# Reading a minibinder interface on a FluMu gp41 family protein

The starting design is a 76-residue minibinder, modelled against a largely helical patch of a Mu-like prophage FluMu gp41 family protein from Morganellaceae. The target sequence may represent just one domain.

Target: MITQTGTLLYGIEHADSVHHEFQIRLPTMRQSYAALDETESVCGTIDGHAADLHYRMAVVARCLVTLGTIPVSDITTELLLDQLTSEDFEVLEQAIAAVKKKRQPPPNAAAE

Starting binder: NRRRRRRRITPEELQRLMDYFLQFLEDNGVSPNDVPFDDEEFVRSAENYLREAFKGGDEDDARHIKYFIKIMKYWQ

A model of the two together, with the target as the first chain:
């Protein structure tokens, strides 16, 4: 399983501790569909800015392999919506982008 | 049917959607890394093409196509 580790700038509080260290992976298609099902159930639609935000958080929640010592079952869309700063969301999005690059075949060596 | 359970997409349906989508991109000279998802006519054309993957599709199939397009946009 290809992952990327990283460190949140501000972190997430859970059980009286603040957690910064994470490991994240790419979503599977099943996880992506589940995130959309959740989004439609909660937001009433998959369209618009509110649904887009919910969807992105729902994907990240499913892609976090670890976040500090938070039990995986507690790494929920709601936790992220309630606690991620925009700066830390950017950190997670950049980490996902790094995983994408690790899984891609290398570019043509002559063209690099 | 107000409480009918929504049908989950199968792995076979997902593979067909992916194959059709990649073919659509190739037919239109579009790189998978630079798909114009903000072009409403392009997206509508893609959705129409993907309906061939389901032939005679129902409401669940239409939803699966819309979900698929949203997922592909996110991956880009």

The binder leans mainly on its third helix, where H64, Y67, K70, I71, M72, Y74 and W75 meet a surface that includes the target's M29, Y33, L36 and Y55. Its N-terminal loop and first helix add contacts through R6, I9 and L14.

All structures and outcomes here are computed, and none has been checked by experiment. Each mutant carries several replacements in the binder and is compared with the incumbent, the best design so far, which gives way only to a mutant with stronger predicted binding.

## 1. What does Y67→F + K70→H + M72→F do?

In helix 3, Y67 packs against target Y33, L36, D37 and I46 and hydrogen-bonds to D37 and E40. K70 lies against target L36, I46 and Y55, bonds to the I46 backbone and forms a salt bridge with D52. M72 touches target M29.

Predicted binding is much weaker. F67 and H70 keep the packing but lose the polar bonds, and F72 makes no steady contact. Binder R63 gains a salt bridge to target E40, yet filling the space seems insufficient without the tyrosine hydroxyl and lysine charge.

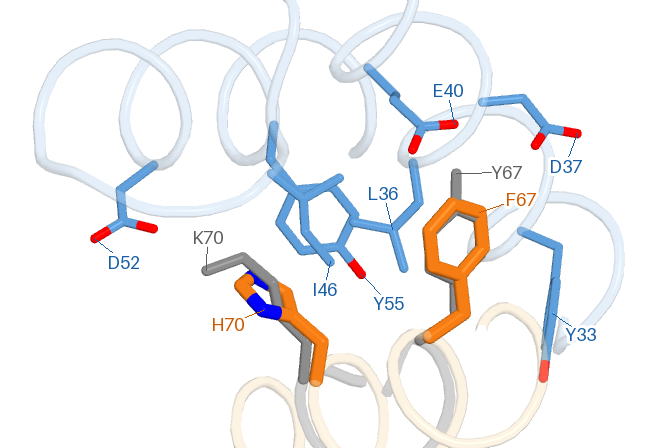
Y67→F and K70→H near target Y33, D37, E40 and D52, with old side chains gray, new ones orange and target residues blue. Dashes in these pictures mark polar contacts in a single prediction; the text counts only contacts that most of the models share.

## 2. How does R6→M + Y67→N + F68→G + Y74→H fare?

The loop residue R6 pairs with target E40. Beside Y67 and its bonds to target D37 and E40, F68 grazes M29 and Y33, while Y74 rests on target Y55 and R56.

This set is expected to hurt badly, and no reliable bound arrangement emerges. Shrinking three aromatic residues probably strips away packing surface, and glycine may loosen the helix.

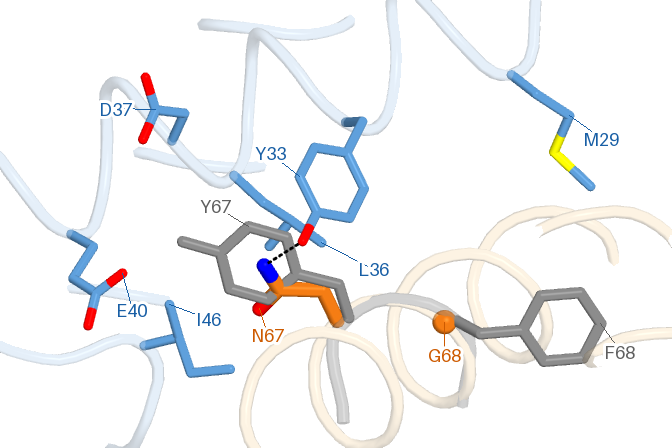
Y67→N and F68→G beside target M29, Y33, D37 and E40.

## 3. What happens with R8→N + F68→T + I71→L?

R8, in the loop, sits near the like-charged target R30. F68 is at the edge of the interface, whereas I71 nestles among target M29, S32, Y33 and L36.

The mutant has weaker predicted binding. The charge pairing with R30 disappears, T68 hydrogen-bonds to target Y33, and binder K66 and W75 reach target D47 and M29, respectively. However, L71 and M72 lose M29, and H64 and K70 shed some packing. Leucine's different branching may unsettle the fit, though its effect is not isolated.

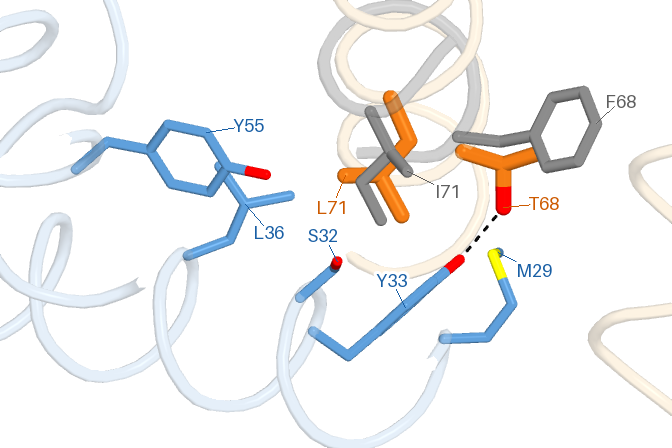
I71→L and F68→T next to target M29, S32, Y33 and L36.

## 4. Where does R6→G + I9→L + Y67→W + K70→R lead?

R6 and I9 link the loop to target E40 and Y33. Y67 and K70 supply helix 3's bonds to target D37, E40 and D52.

A large drop in predicted binding follows, with no trustworthy placement of the binder. Tryptophan stays aromatic and arginine stays positive, but their size and bonding geometry may not suit these sites. The loop replacements could also contribute.

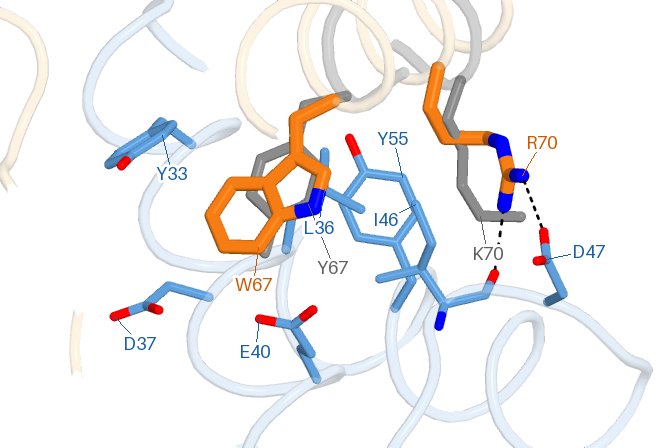
Y67→W and K70→R among target Y33, L36, D37, E40 and I46.

## 5. What comes of H64→W + K70→R + I71→T + W75→Q?

All four lie in helix 3. H64 packs against target Y33 and makes a backbone hydrogen bond to it. K70 pairs with target D52, I71 sits between M29 and L36, and W75 covers target L26 and P27.

Together they are expected to hurt severely, and the binding position becomes uncertain. One plausible cost is putting a small, polar threonine into the greasy site at 71.

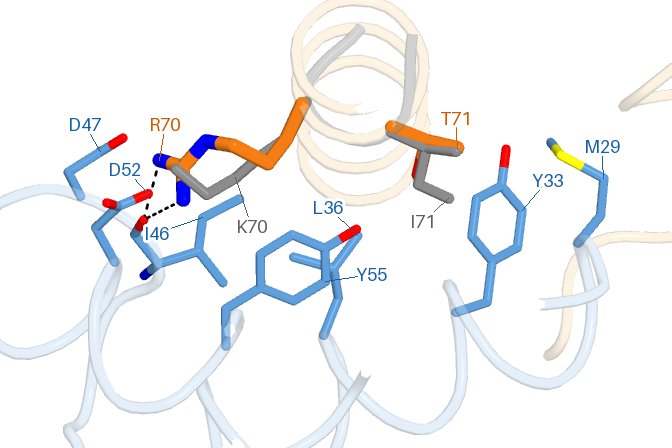
K70→R and I71→T near target M29, L36, I46 and D52.

## 6. What is the effect of L14→F + H64→K + Y74→A?

L14, in helix 1, touches target M29. H64 lies against target Y33, and Y74 against Y55 and R56.

Predicted binding is far weaker, and the complex cannot be modelled with confidence. Alanine offers little of tyrosine's broad surface, and lysine lacks histidine's flat ring, so helix 3 may lose support at both ends.

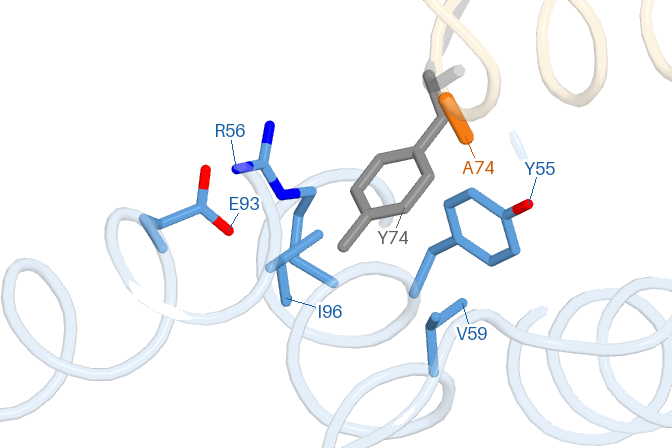
Y74→A opposite target Y55, R56 and V59.

## 7. And L14→F + H64→A + Y74→D?

The same positions change, with their contacts to target M29, Y33, Y55 and R56.

Here too, the replacements are expected to hurt greatly. F14 adds target Y33, but A64 has no steady contact. D74 keeps target Y55 and makes hydrogen bonds to it and, through backbone, to K100, while losing R56. Binder R8 and W75 gain polar partners, but M72 leaves target M29 and W75 leaves P27. The new bonds apparently cannot repay the lost packing.

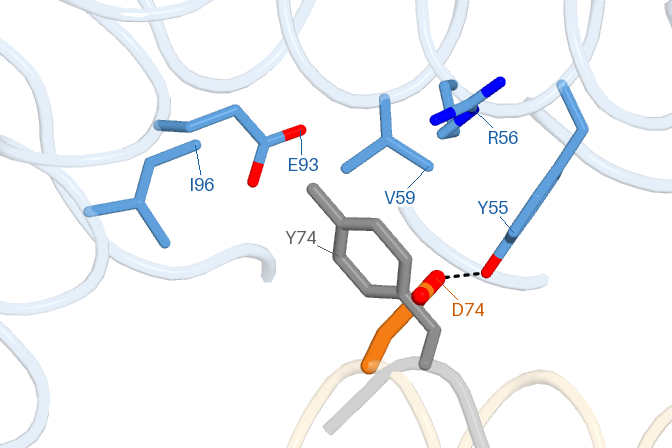
Y74→D facing target Y55, R56 and V59.

## 8. How does the interface respond to R6→F + L14→R + R63→I?

R6 forms a salt bridge with target E40, L14 rests on M29, and R63, in helix 3, only brushes target D37 and E40.

Predicted binding comes out weaker. F6 and I63 find no steady partners, while R14 packs against target M29 and Y33 but brings its charge close to R30. Binder H64 loses target Y33, and Y67 loses its bond to D37. Moving positive charge from an acidic patch toward an arginine is a likely liability.

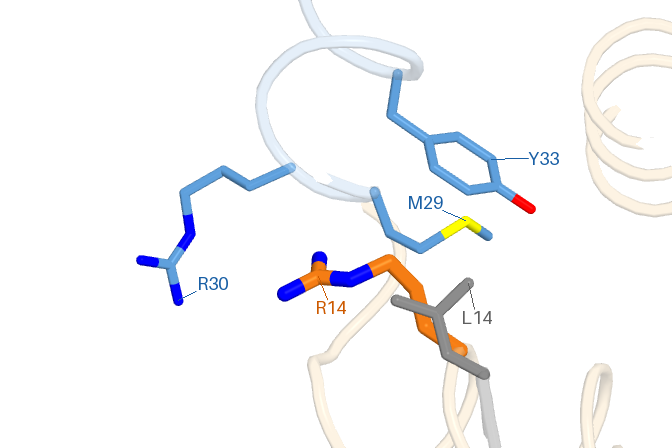
L14→R beside target M29, R30 and Y33.

## 9. What follows from I9→W + L17→N + Y67→V + Y74→V?

I9 packs against target Y33, which L17 of helix 1 just reaches. Y67 spans target Y33 to I46, and Y74 covers Y55 and R56.

The expected harm is large, with no dependable docking position. Valine has neither tyrosine's reach nor its hydroxyl and is a poorer helix former, which could explain much of the loss.

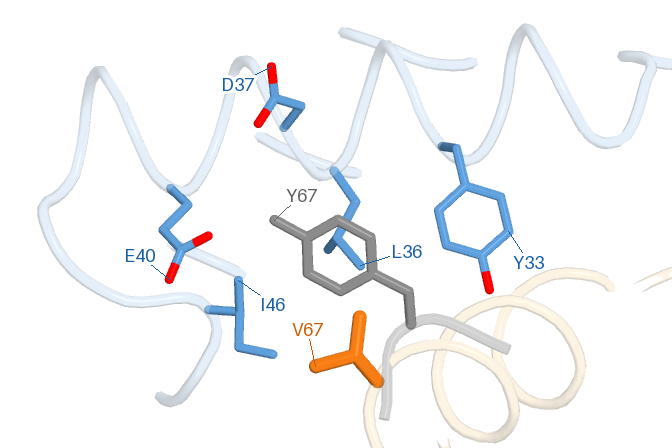
Y67→V near target Y33, L36, D37, E40 and I46.

## 10. What does R63→Q + F68→M + W75→K change?

R63 lightly touches target D37 and E40, and F68 does the same with M29 and Y33. W75 lies on target L26 and P27.

This combination is expected to hurt. Q63 hydrogen-bonds to target E40, M68 has no steady contact, and K75 barely reaches target K100. Binder Y74 gains target D52, but H64 loses its bond to Y33 and M72 leaves M29. Those indirect losses may matter, although no single cause stands out.

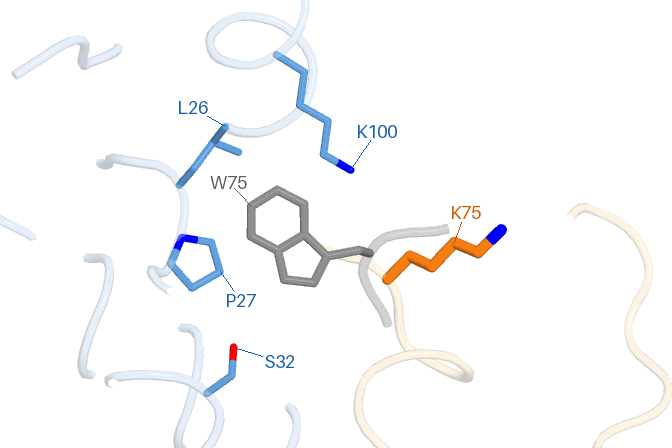
W75→K with target L26, P27 and K100.

## 11. How about P11→S + R63→K + Y67→G?

P11, in helix 1, has no steady target contact. R63 skirts target D37 and E40, the acids to which Y67 hydrogen-bonds.

Predicted binding falls sharply. S11 bonds to target R30 and K63 pairs with E40, but G67 hardly touches Y33, L36 and I46. Binder H64 and K70 also lose packing. Removing the central tyrosine side chain probably outweighs the gains around it.

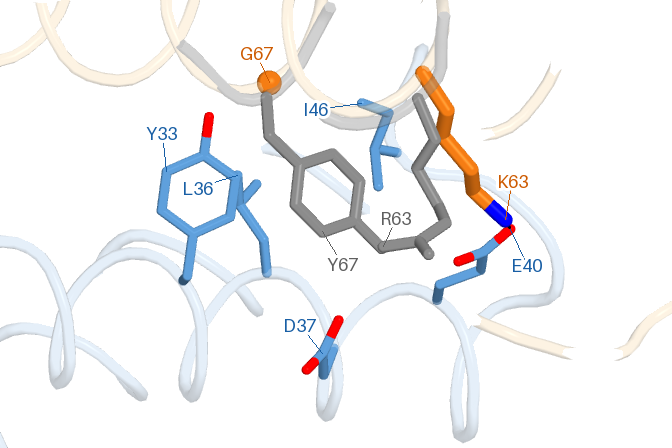
Y67→G and R63→K near target Y33, L36, D37 and E40.

## 12. Does L17→I + R63→K + F68→W + Y74→F shift the prediction?

L17, R63 and F68 make only glancing contacts, around target M29, Y33, D37 and E40. Y74 sits firmly on target Y55 and R56.

Conservative as they look, the replacements make predicted binding much weaker. I17 has no steady contact, K63 pairs with target E40 and W68 remains marginal. F74 trades target Y55 and R56 for V59 and a backbone hydrogen bond to K100. That shift suggests an aromatic ring alone may not hold this position in place.

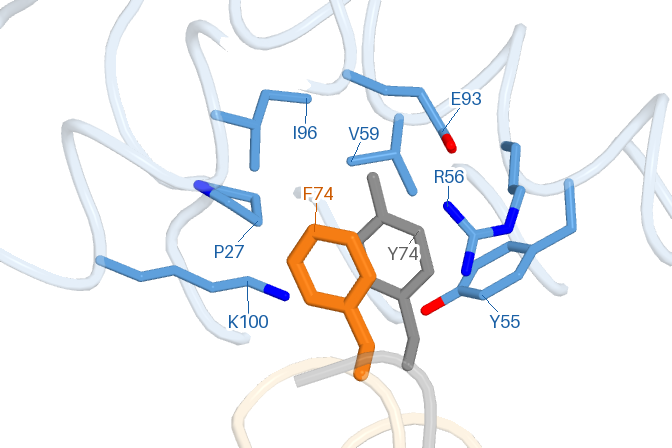
Y74→F among target Y55, R56, V59 and K100.

## 13. What results from R8→Q + L17→K + R63→K + H64→P?

R8 is near target R30, and L17 and R63 sit on the fringes of Y33 and the D37/E40 pair. H64 both packs against and bonds to target Y33.

The mutant is expected to hurt a great deal and has no convincing bound structure. Proline is a natural suspect, since it removes the histidine ring and can distort a helix.

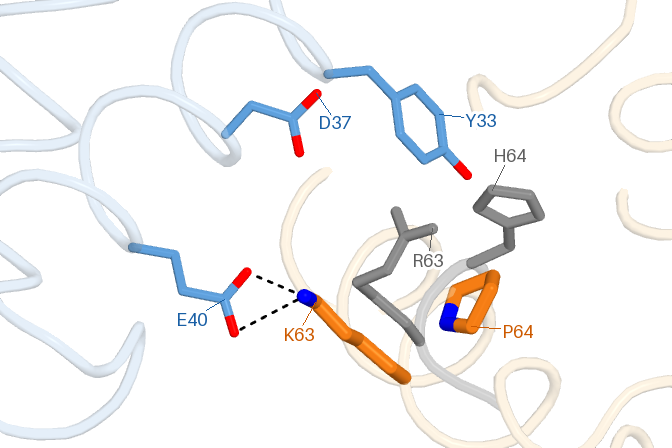
R63→K and H64→P beside target Y33, D37 and E40.

## 14. What happens with R3→L + F54→M + D61→G + W75→Q?

R3 in the loop, F54 in helix 2 and D61 in helix 3 have no steady target contacts. W75 packs against target L26 and P27.

Predicted binding is stronger, and this mutant becomes the incumbent with all four replacements. L3, M54 and G61 stay out of contact, while Q75 gives up the packing and makes a backbone hydrogen bond to target K100. The contacts do not clearly explain the gain. Tryptophan does appear dispensable, which suggests that mutant 5, also carrying Q75, suffered from its other replacements.

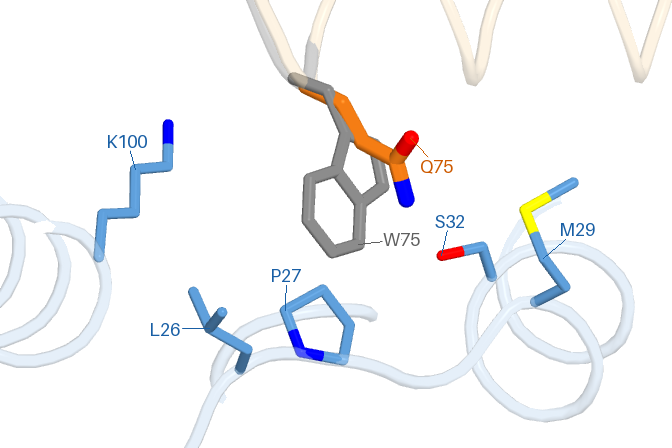
W75→Q near target L26, P27 and K100.

## 15. How does R63→D + Y67→K + K70→F fare?

In the new incumbent, R63 forms a salt bridge with target D37. Y67 bonds to target D37, E40 and the L36 backbone, and K70 to D52 and the I46 backbone.

The result is far weaker predicted binding, with no reliable placement. Aspartate probably repels the nearby acids, phenylalanine cannot form a salt bridge, and lysine is unlikely to reproduce tyrosine's packing.

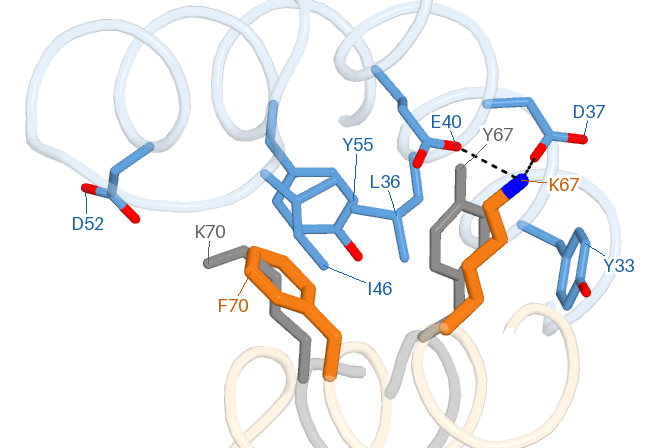
Y67→K and K70→F opposite target D37, E40, I46 and D52.

## 16. What does R6→K + I9→V + L14→F + I71→Q do?

R6 pairs with target E40, I9 touches Y33 and L14 touches M29. I71 fills the space among target M29, S32, Y33 and L36.

These replacements are expected to hurt substantially, leaving the binder's position unresolved. Burying glutamine's polar amide in a mostly nonpolar site may be costly, though the other changes could share the blame.

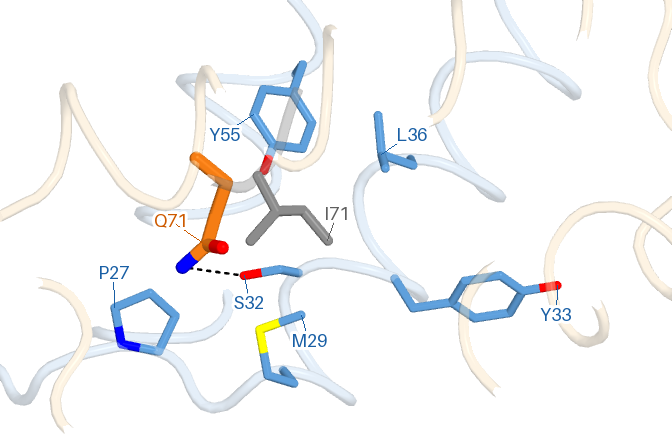
I71→Q among target M29, S32, Y33 and L36.

## 17. What comes of R2→N + P11→S + K73→R?

R2 in the loop, P11 in helix 1 and K73 in helix 3 all lack steady contacts with the target.

The set is expected to help, and all three replacements join the incumbent. N2 and R73 remain out of contact, and S11 grazes target R30. Binder I9 gains a backbone hydrogen bond to R30, and L14 now also packs against target Y33. Removing proline may let this segment settle closer. P11→S also appeared in mutant 11, where losing Y67 could have masked a benefit, but it is never tested alone.

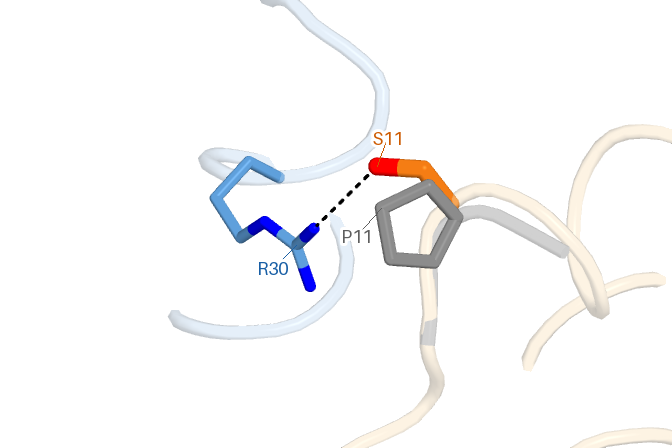
P11→S next to target R30.

## The resulting design

Mutant 17 is the best design overall, with a confidently modelled interface and much stronger predicted binding than the start. It carries R2→N + R3→L + P11→S + F54→M + D61→G + K73→R + W75→Q.

Final binder: NNLRRRRRITSEELQRLMDYFLQFLEDNGVSPNDVPFDDEEFVRSAENYLREAMKGGDEDGARHIKYFIKIMRYQQ

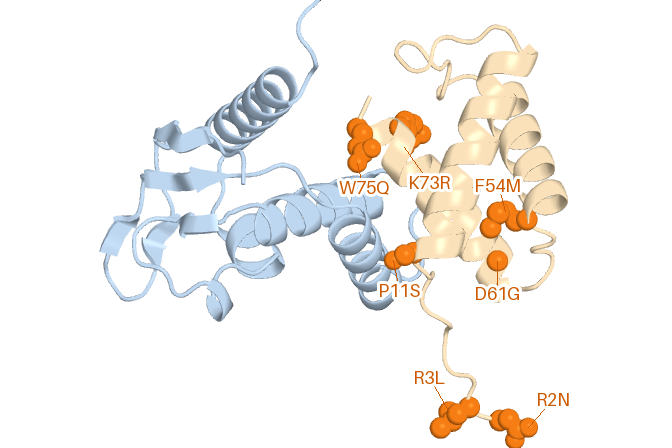
The whole final complex, with the target pale blue, the binder pale orange and side chains that differ from the start as orange spheres.

## What this target wants

The predictions favor keeping the binder's helix 3 face intact. Position 67 suits tyrosine, with a ring for target Y33, L36 and I46 and a hydroxyl for D37 and E40. Position 70 suits lysine, reaching target D52 and the I46 backbone. Binder I71 fills the nonpolar site between target M29 and L36, H64 holds target Y33, and Y74 covers target Y55 and R56. Every mutant that alters one of these five positions has weaker predicted binding, though always with other replacements present.

Around that core, the models favor arginines at binder positions 6 and 63, facing target D37 and E40, and nonpolar residues at 9, 14, 68 and 72, against target M29 and Y33. They argue against shrinking the tyrosines, making 71 polar, placing glycine or proline on the contact face, and adding like charges near the target's acids or R30. The predicted gains come from changes at the margins or away from the interface, with the core side chains preserved.